Minibinder mutations against a TerB family tellurite resistance protein

The target was a TerB family tellurite resistance protein from Bacteroidales, possibly a single domain of it. The site was a largely helical surface with adjoining loops, where hydrophobic side chains lay among polar and charged ones. All structures and binding outcomes described here were computed, not measured.

Target sequence: MNLDLSYKEKIAILYAIKCMMAADGTVVSQEMDLLNKICSMMHVGQNEFNQALEMQNETAVHILKDMSQDKRNLLAYFLQDMARVDGHIDDRERMYFLKLNEALKFTNLHNI

Starting binder, 85 residues: MSEEFKKLVEDLAKSAEEALAKKEDPVTEEFVQEFENIKNNGIKKLKKAGGDEEEAQNIIWVMQFILTILLNKLKKILEEQKAAQ

A model of the two together, with the target as the first chain:
Amino acid sequence: MNLDLSYKEKIAILYAIKCMMAADGTVVSQEMDLLNKICSMMHVGQNEFNQALEMQNETAVHILKDMSQDKRNLLAYFLQDMARVDGHIDDRERMYFLKLNEALKFTNLHNI
Amino acid sequence: MSEEFKKLVEDLAKSAEEALAKKEDPVTEEFVQEFENIKNNGIKKLKKAGGDEEEAQNIIWVMQFILTILLNKLKKILEEQKAAQ
């Protein structure tokens, strides 16, 4: 799973994951394991994490919209995994995902 | 990531949620102190368990990310409660 993500693309992806986690008020430990795996796959460290916490929503959406379809679908994969980490999808996470899909037009949803 | 380390982080998150339930700032002096203790002792413990320093640092960064998100959400709820007065 190597799509040559740029530094800014990695931060924007982390920003979207942050927004998903903030929408849901649940289980920290399961999210830690999954996020650790995602961040390992993206090769992100402290700088990317810190910038994702401070990135403006408009900046993140612009970067995400400019990503290739494969990169946007990778984001959809991560978000679906985060949303399902405890075995079910919270309504608030579903609504965030649907809103993001409206903007990014994911193409891998019908197969999941 | 060890279950012992995840338990420490869960306890810290619970402490912040309990402070909010009392309508207090979830970033207490005790929270900050315990967060630093987990960070410092977590690296040492992970290295003793056979992990390398890079892996230990990544886990700490993940912890910091998650706890910061939680704290920001709890502070926002607290601010909204105060603004409703």
């Amino acid at each position: 799973m190597n799509l040559d993500l740029s530094y800014k693309e990695k931060i924007a992806i982390l920003y979207a994951i942050k927004c998903m986690m903030a929408a849901d008020g649940t289980v920290v430990s399961q999210e830690m394991d999954l996020l650790n795996k995602i961040c390992s796959m993206m090769h992100v460290g402290q700088n990317e994490f810190n910038q994702a916490l401070e990135m403006q929503n408009e900046t993140a959406v612009h970067i995400l919209k400019d990503m290739s379809q494969d990169k946007r679908n990778l984001l959809a994969y991560f978000l679906q995994d985060m949303a399902r980490v405890d075995g079910h999808i919270d309504d608030r996470e579903r609504m965030y995902f649907l809103k993001l899909n409206e903007a990014l037009k994911f193409t891998n949803l019908h197969n999941i | 990531m060890s279950e012992e380390f995840k338990k420490l982080v869960e306890d810290l998150a619970k402490s912040a949620e309990e402070a909010l339930a009392k309508k207090e700032d979830p970033v207490t002096e005790e929270f900050v102190q315990e967060f630093e203790n987990i960070k410092n002792n977590g690296i040492k413990k992970l290295k003793k368990a056979g992990g390398d320093e890079e892996e230990a640092q990544n886990i700490i960064w993940v912890m910091q990310f998650i706890l910061t998100i939680l704290l920001n959400k709890l502070k926002k709820i607290l601010e909204e409660q105060k603004a409703a007065q």

In the starting model, binder helix 3 laid Trp61, Val62, Phe65, Ile66, Thr68 and Ile69 against a patch that included target Met21, Met32, Leu35, Phe49 and Leu53. Binder helix 1 sat beside target Ser29, Met32 and Asp33. Each step mutated the best design so far, called the parent, and was compared with it.

In step 1, the binder carrying Met1→Ile/Ile66→Phe was computed to bind less favorably than the parent. At the binder's N-terminus, Ile1 kept the contacts with target Met32 and Asn36. In helix 3, Phe66 retained target Met21 and Met32 but traded Leu35 for Val27 and Glu31. Binder Lys73 gained a salt bridge to target Asp24, while binder Phe5 left Met32. The ring may have fitted poorly near Leu35, but neither mutation was tested alone.

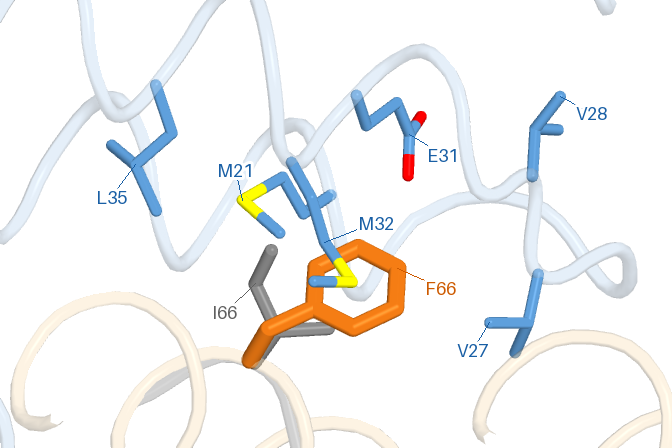
Ile66→Phe with the old side chain in gray, the new one in orange, and target residues including Met21, Val27, Glu31, Met32 and Leu35 in blue. Throughout, dashed lines are the polar contacts of just the one model drawn; only those that persist from model to model count as bonds in the text.

Step 2, Val62→Thr, was predicted to destabilize binding. This helix 3 valine had rested against target Met32, Leu35 and Asn36. Threonine added a hydrogen bond to Asn36 but lost Met32. The two side chains are similar in size, which suggested that nonpolar contact was worth more here than the new bond.

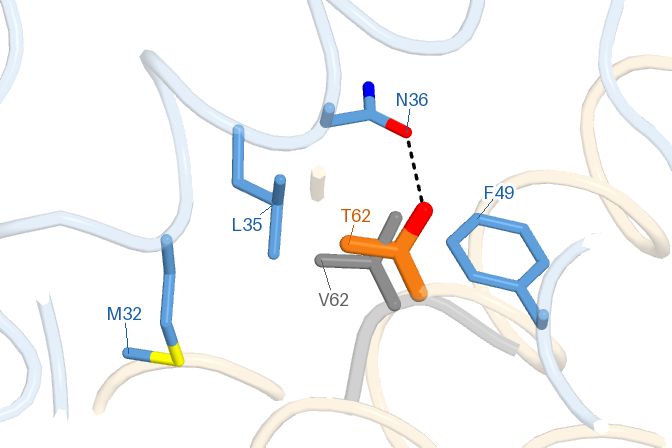
Val62→Thr beside target Met32, Leu35, Asn36 and Phe49.

In step 3, the binder bearing Ile69→Thr was modelled as engaging the target more tightly than the parent. The smaller helix 3 residue stayed on target Lys18 and Ala22 and gave up Met21, which binder Phe65 now reached. Binder Lys73 gained target Ala22, and binder Glu10 lost its hydrogen bond to target Ser29. Less bulk may have let neighboring side chains settle better in this parent. The mutation was carried forward.

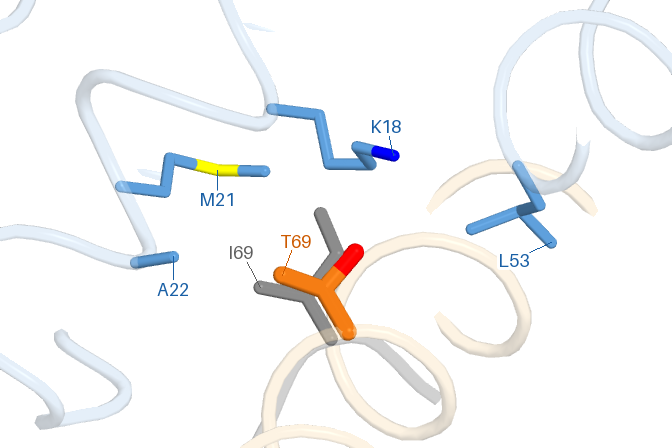
Ile69→Thr beside target Lys18, Met21, Ala22 and Leu53.

Step 4, Lys6→Ser/Leu70→Ile, gave a large loss in predicted affinity. In helix 1, Lys6 had formed a salt bridge with target Asp33, whereas serine touched only Ser29 and Met32. In helix 3, position 70 went from grazing target Gly25 to resting on Val27. Losing the charge pair was a plausible cost, though the two mutations could not be separated.

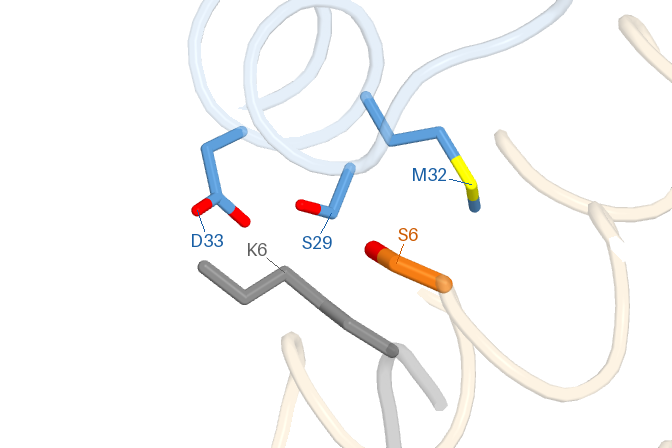
Lys6→Ser beside target Ser29, Met32 and Asp33.

In step 5, Ile59→Phe left the binder likely much looser than the parent, according to the prediction. Both side chains at this helix 3 position only brushed target Asn36. Elsewhere, binder Met1 and Phe5 lost target Met32, while binder Lys6 gained it and Glu10 hydrogen-bonded to target Ser29. The ring may have displaced helix 1 without adding useful contact of its own.

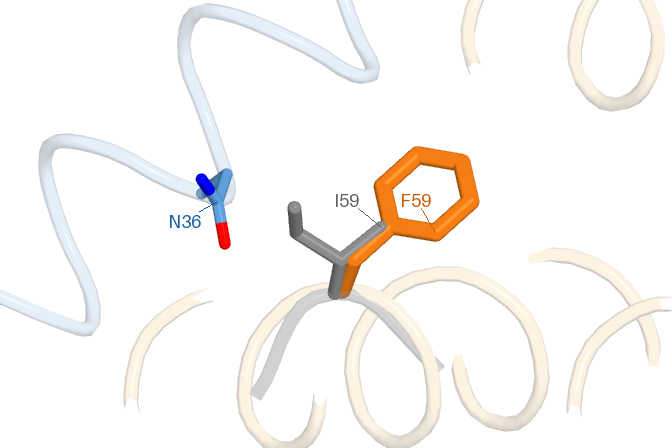
Ile59→Phe beside target Asn36.

In step 6, the binder carrying Asn58→Gln was computed to bind more favorably than the parent. From helix 3, asparagine had scarcely reached target Asn36 and Val44. Glutamine hydrogen-bonded to both the backbone and the side chain of Asn36, and to target Ser40. Its extra methylene probably brought the amide within range of these polar groups. Gln58 joined Thr69 in the parent.

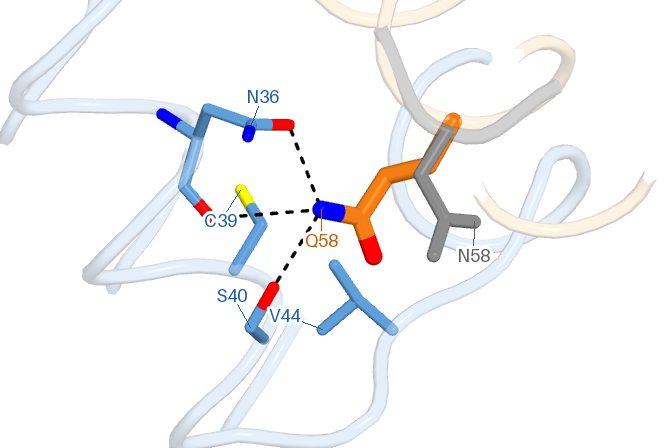
Asn58→Gln beside target Asn36, Cys39, Ser40 and Val44.

Step 7, Phe65→Trp/Thr69→Trp, was predicted to destabilize binding severely. Binder Phe65 had nestled among target Leu14, Lys18, Met21, Leu35, Phe49, Ala52 and Leu53, with Thr69 a helical turn away on Lys18, Met21 and Ala22. The variant could not be placed reliably on the target, so its contacts were unknown. Two neighboring indoles probably overfilled the site, though either could have been responsible.

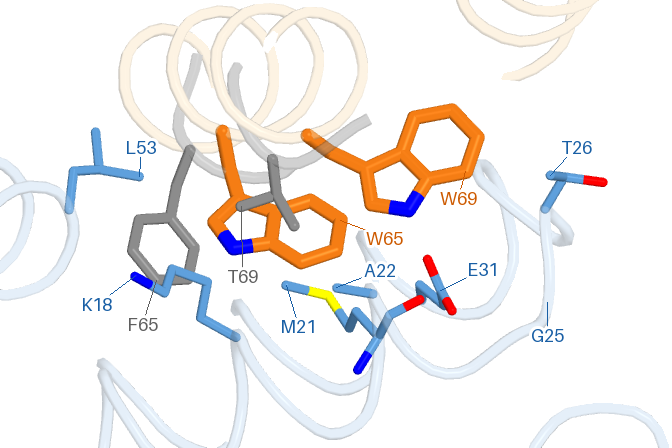
Phe65→Trp/Thr69→Trp laid onto the parent's pose, near target Lys18, Met21, Ala22, Glu31 and Leu53.

In step 8, the binder bearing Lys6→Leu/Thr68→Ser was modelled as engaging the target far less tightly than the parent. Leu6 lay against target Met32, giving up Ser29 and the Asp33 salt bridge, while Ser68 in helix 3 kept threonine's contact with target Leu53. Binder Phe5 and Ile66 lost target Met32 and Glu31, respectively. As in step 4, removing the lysine was a possible cause that was not isolated.

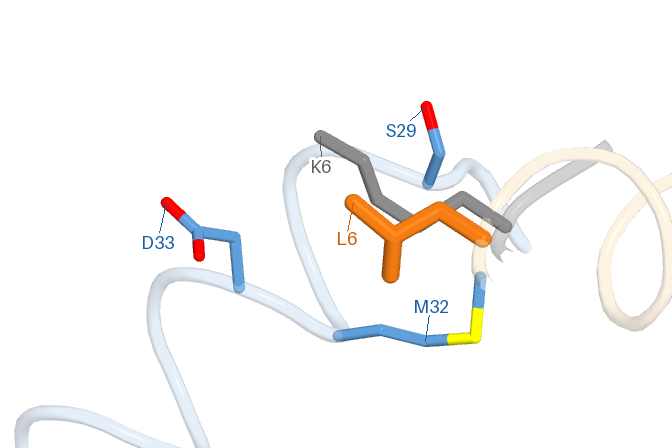
Lys6→Leu beside target Ser29, Met32 and Asp33.

Step 9 repeated Ile59→Phe, now alongside Gln58, and gave a large drop in predicted affinity. This time the ring made fuller contact with target Asn36, but binder Met1 lost that residue and Phe5 again left target Met32. Binder Glu3 also came near target Asp33, bringing negative charges together. Both attempts were consistent with extra bulk disturbing the binder's N-terminal end.

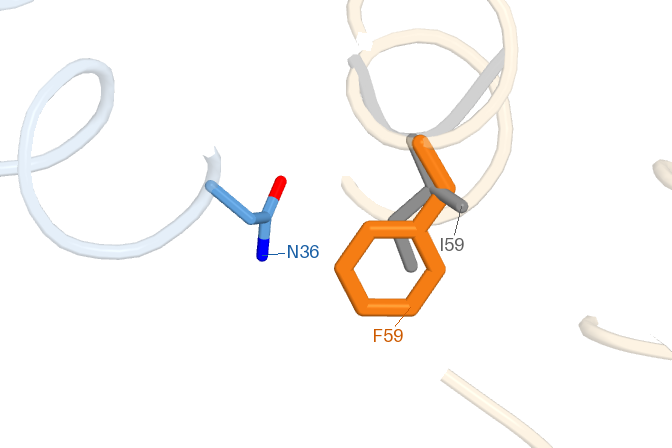
Ile59→Phe with target Asn36 alongside.

In step 10, Val9→Phe produced a binder expected to be looser than the parent. This helix 1 valine had touched only target Met32, and phenylalanine added Val27, Val28 and Ser29. Binder Met63 gained contact with Met32 as Phe5 lost it. The contacts did not readily explain the result, since the side chain's footprint had grown.

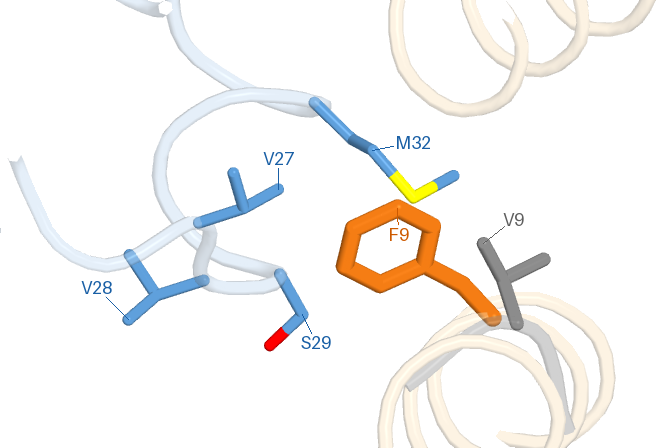
Val9→Phe beside target Val27, Val28, Ser29 and Met32.

In step 11, the binder carrying Met1→Pro/Phe31→Tyr was computed to bind more favorably than the parent. Pro1 gave up methionine's contacts with target Met32 and Asn36, and binder position 31, in helix 2, had no lasting target contact before or after. Binder Lys6 lost its salt bridge to target Asp33, while binder Glu17 gained hydrogen bonds to the backbone of target Val28 and Ser29. The benefit was probably indirect, through a repositioned helix 1, and could not be assigned to either mutation. Both were carried forward.

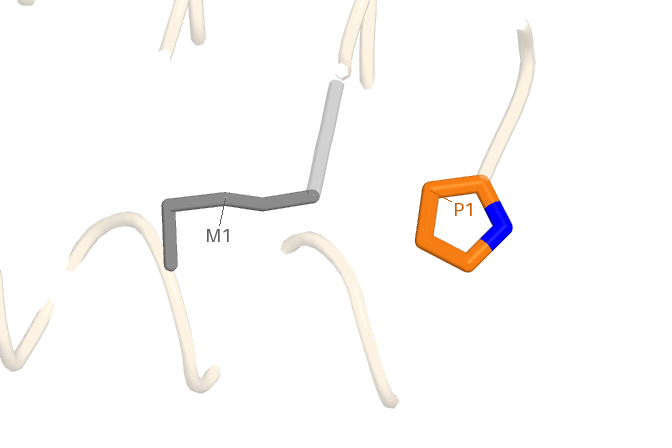
Met1→Pro with the old binder laid onto the new pose and no target residue close enough to draw.

Step 12, Glu79→Ala, was predicted to be roughly neutral for binding and was not kept. Neither side chain, late in helix 3, made persistent contact with the target, so the charge there probably mattered little to the interface.

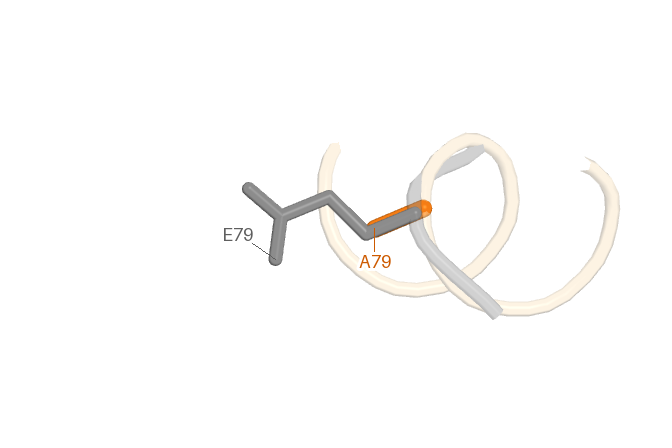
Glu79→Ala, with no target residue near enough to show.

In step 13, the binder bearing Glu54→Pro was modelled as engaging the target about as tightly as the parent, which was retained. Neither residue had a steady target partner, although binder Glu17 gained a further hydrogen bond to target Ser29. Proline is often tolerated near the start of a helix, which may have applied this early in helix 3.

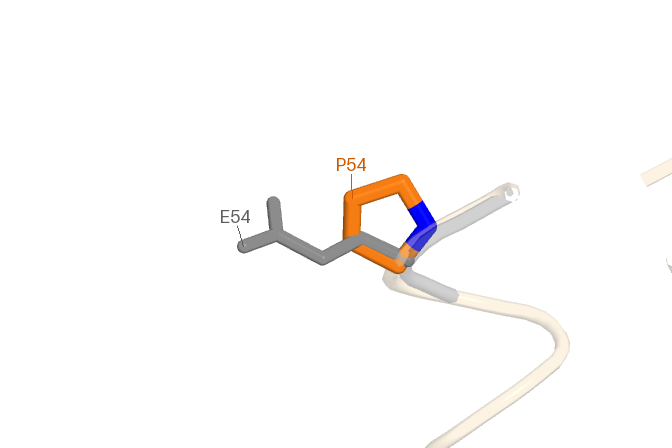
Glu54→Pro, with no target residue within drawing range.

Step 14, Thr68→Val, left predicted affinity about level and was not adopted. Valine touched target Leu53 as threonine had, while binder Leu67 lost target Val28. Since a methyl could replace the hydroxyl, the polarity of position 68 appeared unimportant.

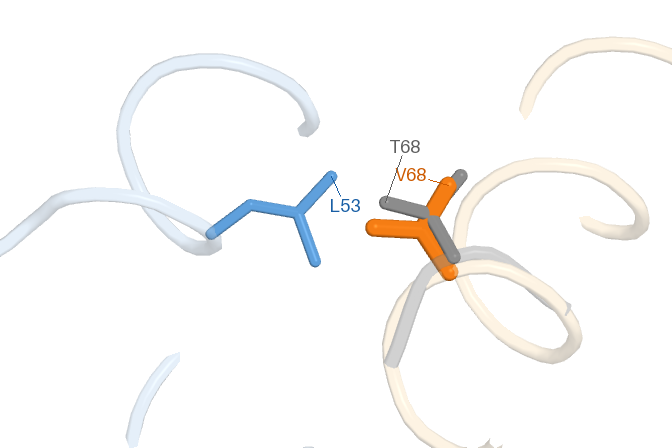
Thr68→Val beside target Leu53.

In step 15, Phe65→His produced a binder expected to be far looser than the parent. No dependable bound arrangement emerged, so new contacts could not be read. Histidine is smaller and more polar than phenylalanine, and probably suited the pocket around target Met21, Leu35, Phe49 and Leu53 poorly. Unlike step 7, this mutation isolated position 65 and suggested that an aromatic ring alone was insufficient.

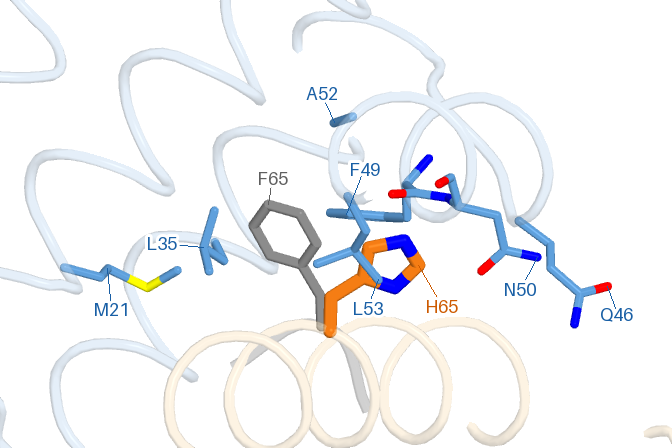
Phe65→His laid onto the parent's pose, near target Met21, Leu35, Phe49, Ala52 and Leu53.

In step 16, the binder carrying Ala16→Pro was computed to bind less favorably than the parent. Alanine's glancing contact with target Val28 disappeared, and binder Met63 lost Val28 too. Proline lacks the backbone hydrogen used in helical bonding, so it may have distorted helix 1 right beside binder Glu17.

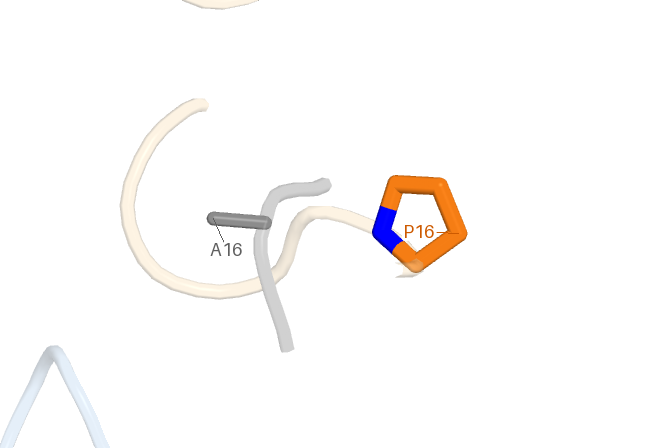
Ala16→Pro with the old binder laid onto the new pose and no target residue near enough to show.

Step 17, the reversion Thr69→Ile, was predicted to be about neutral for binding, and threonine stayed. Isoleucine kept target Lys18 and Met21 and added Ala22, while binder Phe65 lost Met21. The advantage of threonine in step 3 therefore seemed to depend on the rest of the binder.

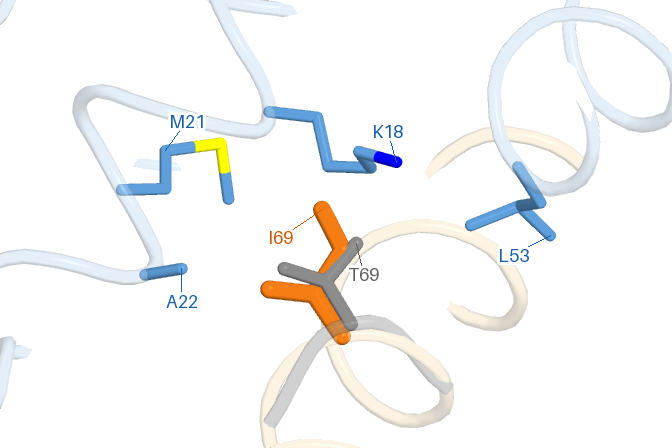
Thr69→Ile beside target Lys18, Met21, Ala22 and Leu53.

In step 18, the binder bearing Met63→Leu/Thr69→Ile was modelled as engaging the target about as tightly as the parent. In helix 3, Leu63 held target Met32 but not Val28, and Ile69 again added target Ala22. Binder Leu67 also lost Val28, while Val9 gained Met32. These nonpolar exchanges may have balanced out, and neither mutation was kept.

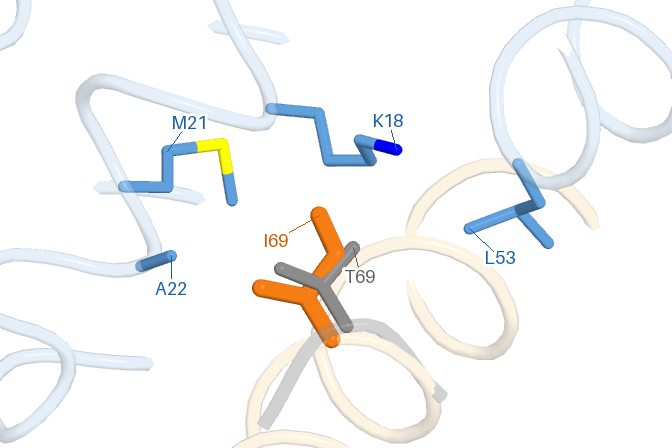
Thr69→Ile in the double mutant, beside target Lys18, Met21, Ala22 and Leu53.

Step 19, Phe65→Glu/Ile66→Arg, gave a large loss in predicted affinity. In the parent, Phe65 had filled the hydrophobic pocket and Ile66 had touched target Met21, Val28, Glu31, Met32 and Leu35. The variant's placement was too uncertain to assign contacts. Burying charges on this mostly nonpolar surface would probably be costly, though each mutation's share was unknown.

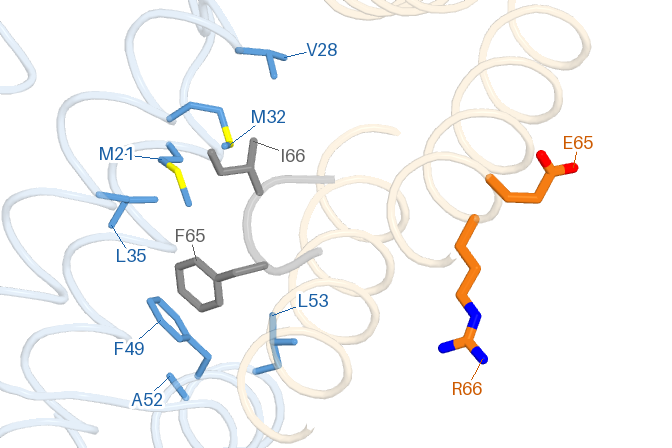
Phe65→Glu/Ile66→Arg laid onto the parent's pose, near target Met21, Val28, Met32, Leu35, Phe49 and Leu53.

The best design overall came from step 11 and carried Met1→Pro/Phe31→Tyr/Asn58→Gln/Ile69→Thr. It was predicted to bind far better than the starting binder, and its interface was modelled with confidence.

Final binder sequence: PSEEFKKLVEDLAKSAEEALAKKEDPVTEEYVQEFENIKNNGIKKLKKAGGDEEEAQQIIWVMQFILTTLLNKLKKILEEQKAAQ

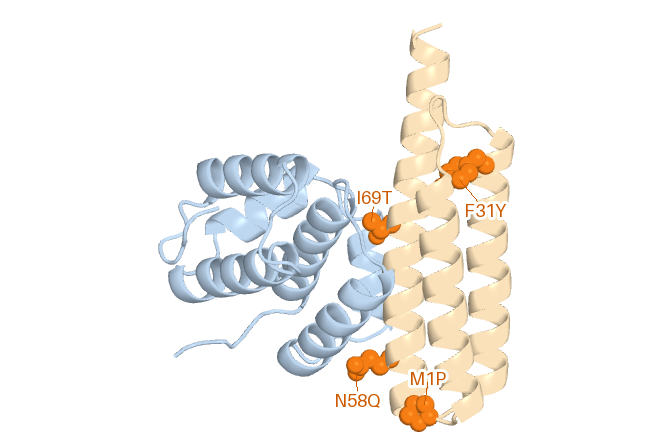
The final complex, with the target in pale blue, the binder in pale orange and the side chains that differ from the start as orange spheres.

Overall, the predictions favored a binder presenting a hydrophobic face of helix 3. Phenylalanine at 65 occupied the central pocket, aliphatic side chains at 62 and 66 covered target Met32 and Leu35, and Trp61, which was never varied, lay on target Gly45, Gln46 and Phe49. Around this core, the favored design had polar residues long enough to form hydrogen bonds: Gln58 to target Asn36 and Ser40, and Glu17 to the backbone of target Val28 and Ser29. Beta-branched residues served at binder positions 68 (threonine or valine) and 69 (threonine or, in the final background, isoleucine).

The predictions argued against histidine at binder position 65, threonine at 62, phenylalanine at 9 or 59, and proline at 16. They also disfavored paired charges at 65 and 66 and paired tryptophans at 65 and 69. The case against Phe66 or against replacing Lys6 was less clear, since each rested on double mutants and the best design did without the Lys6 salt bridge.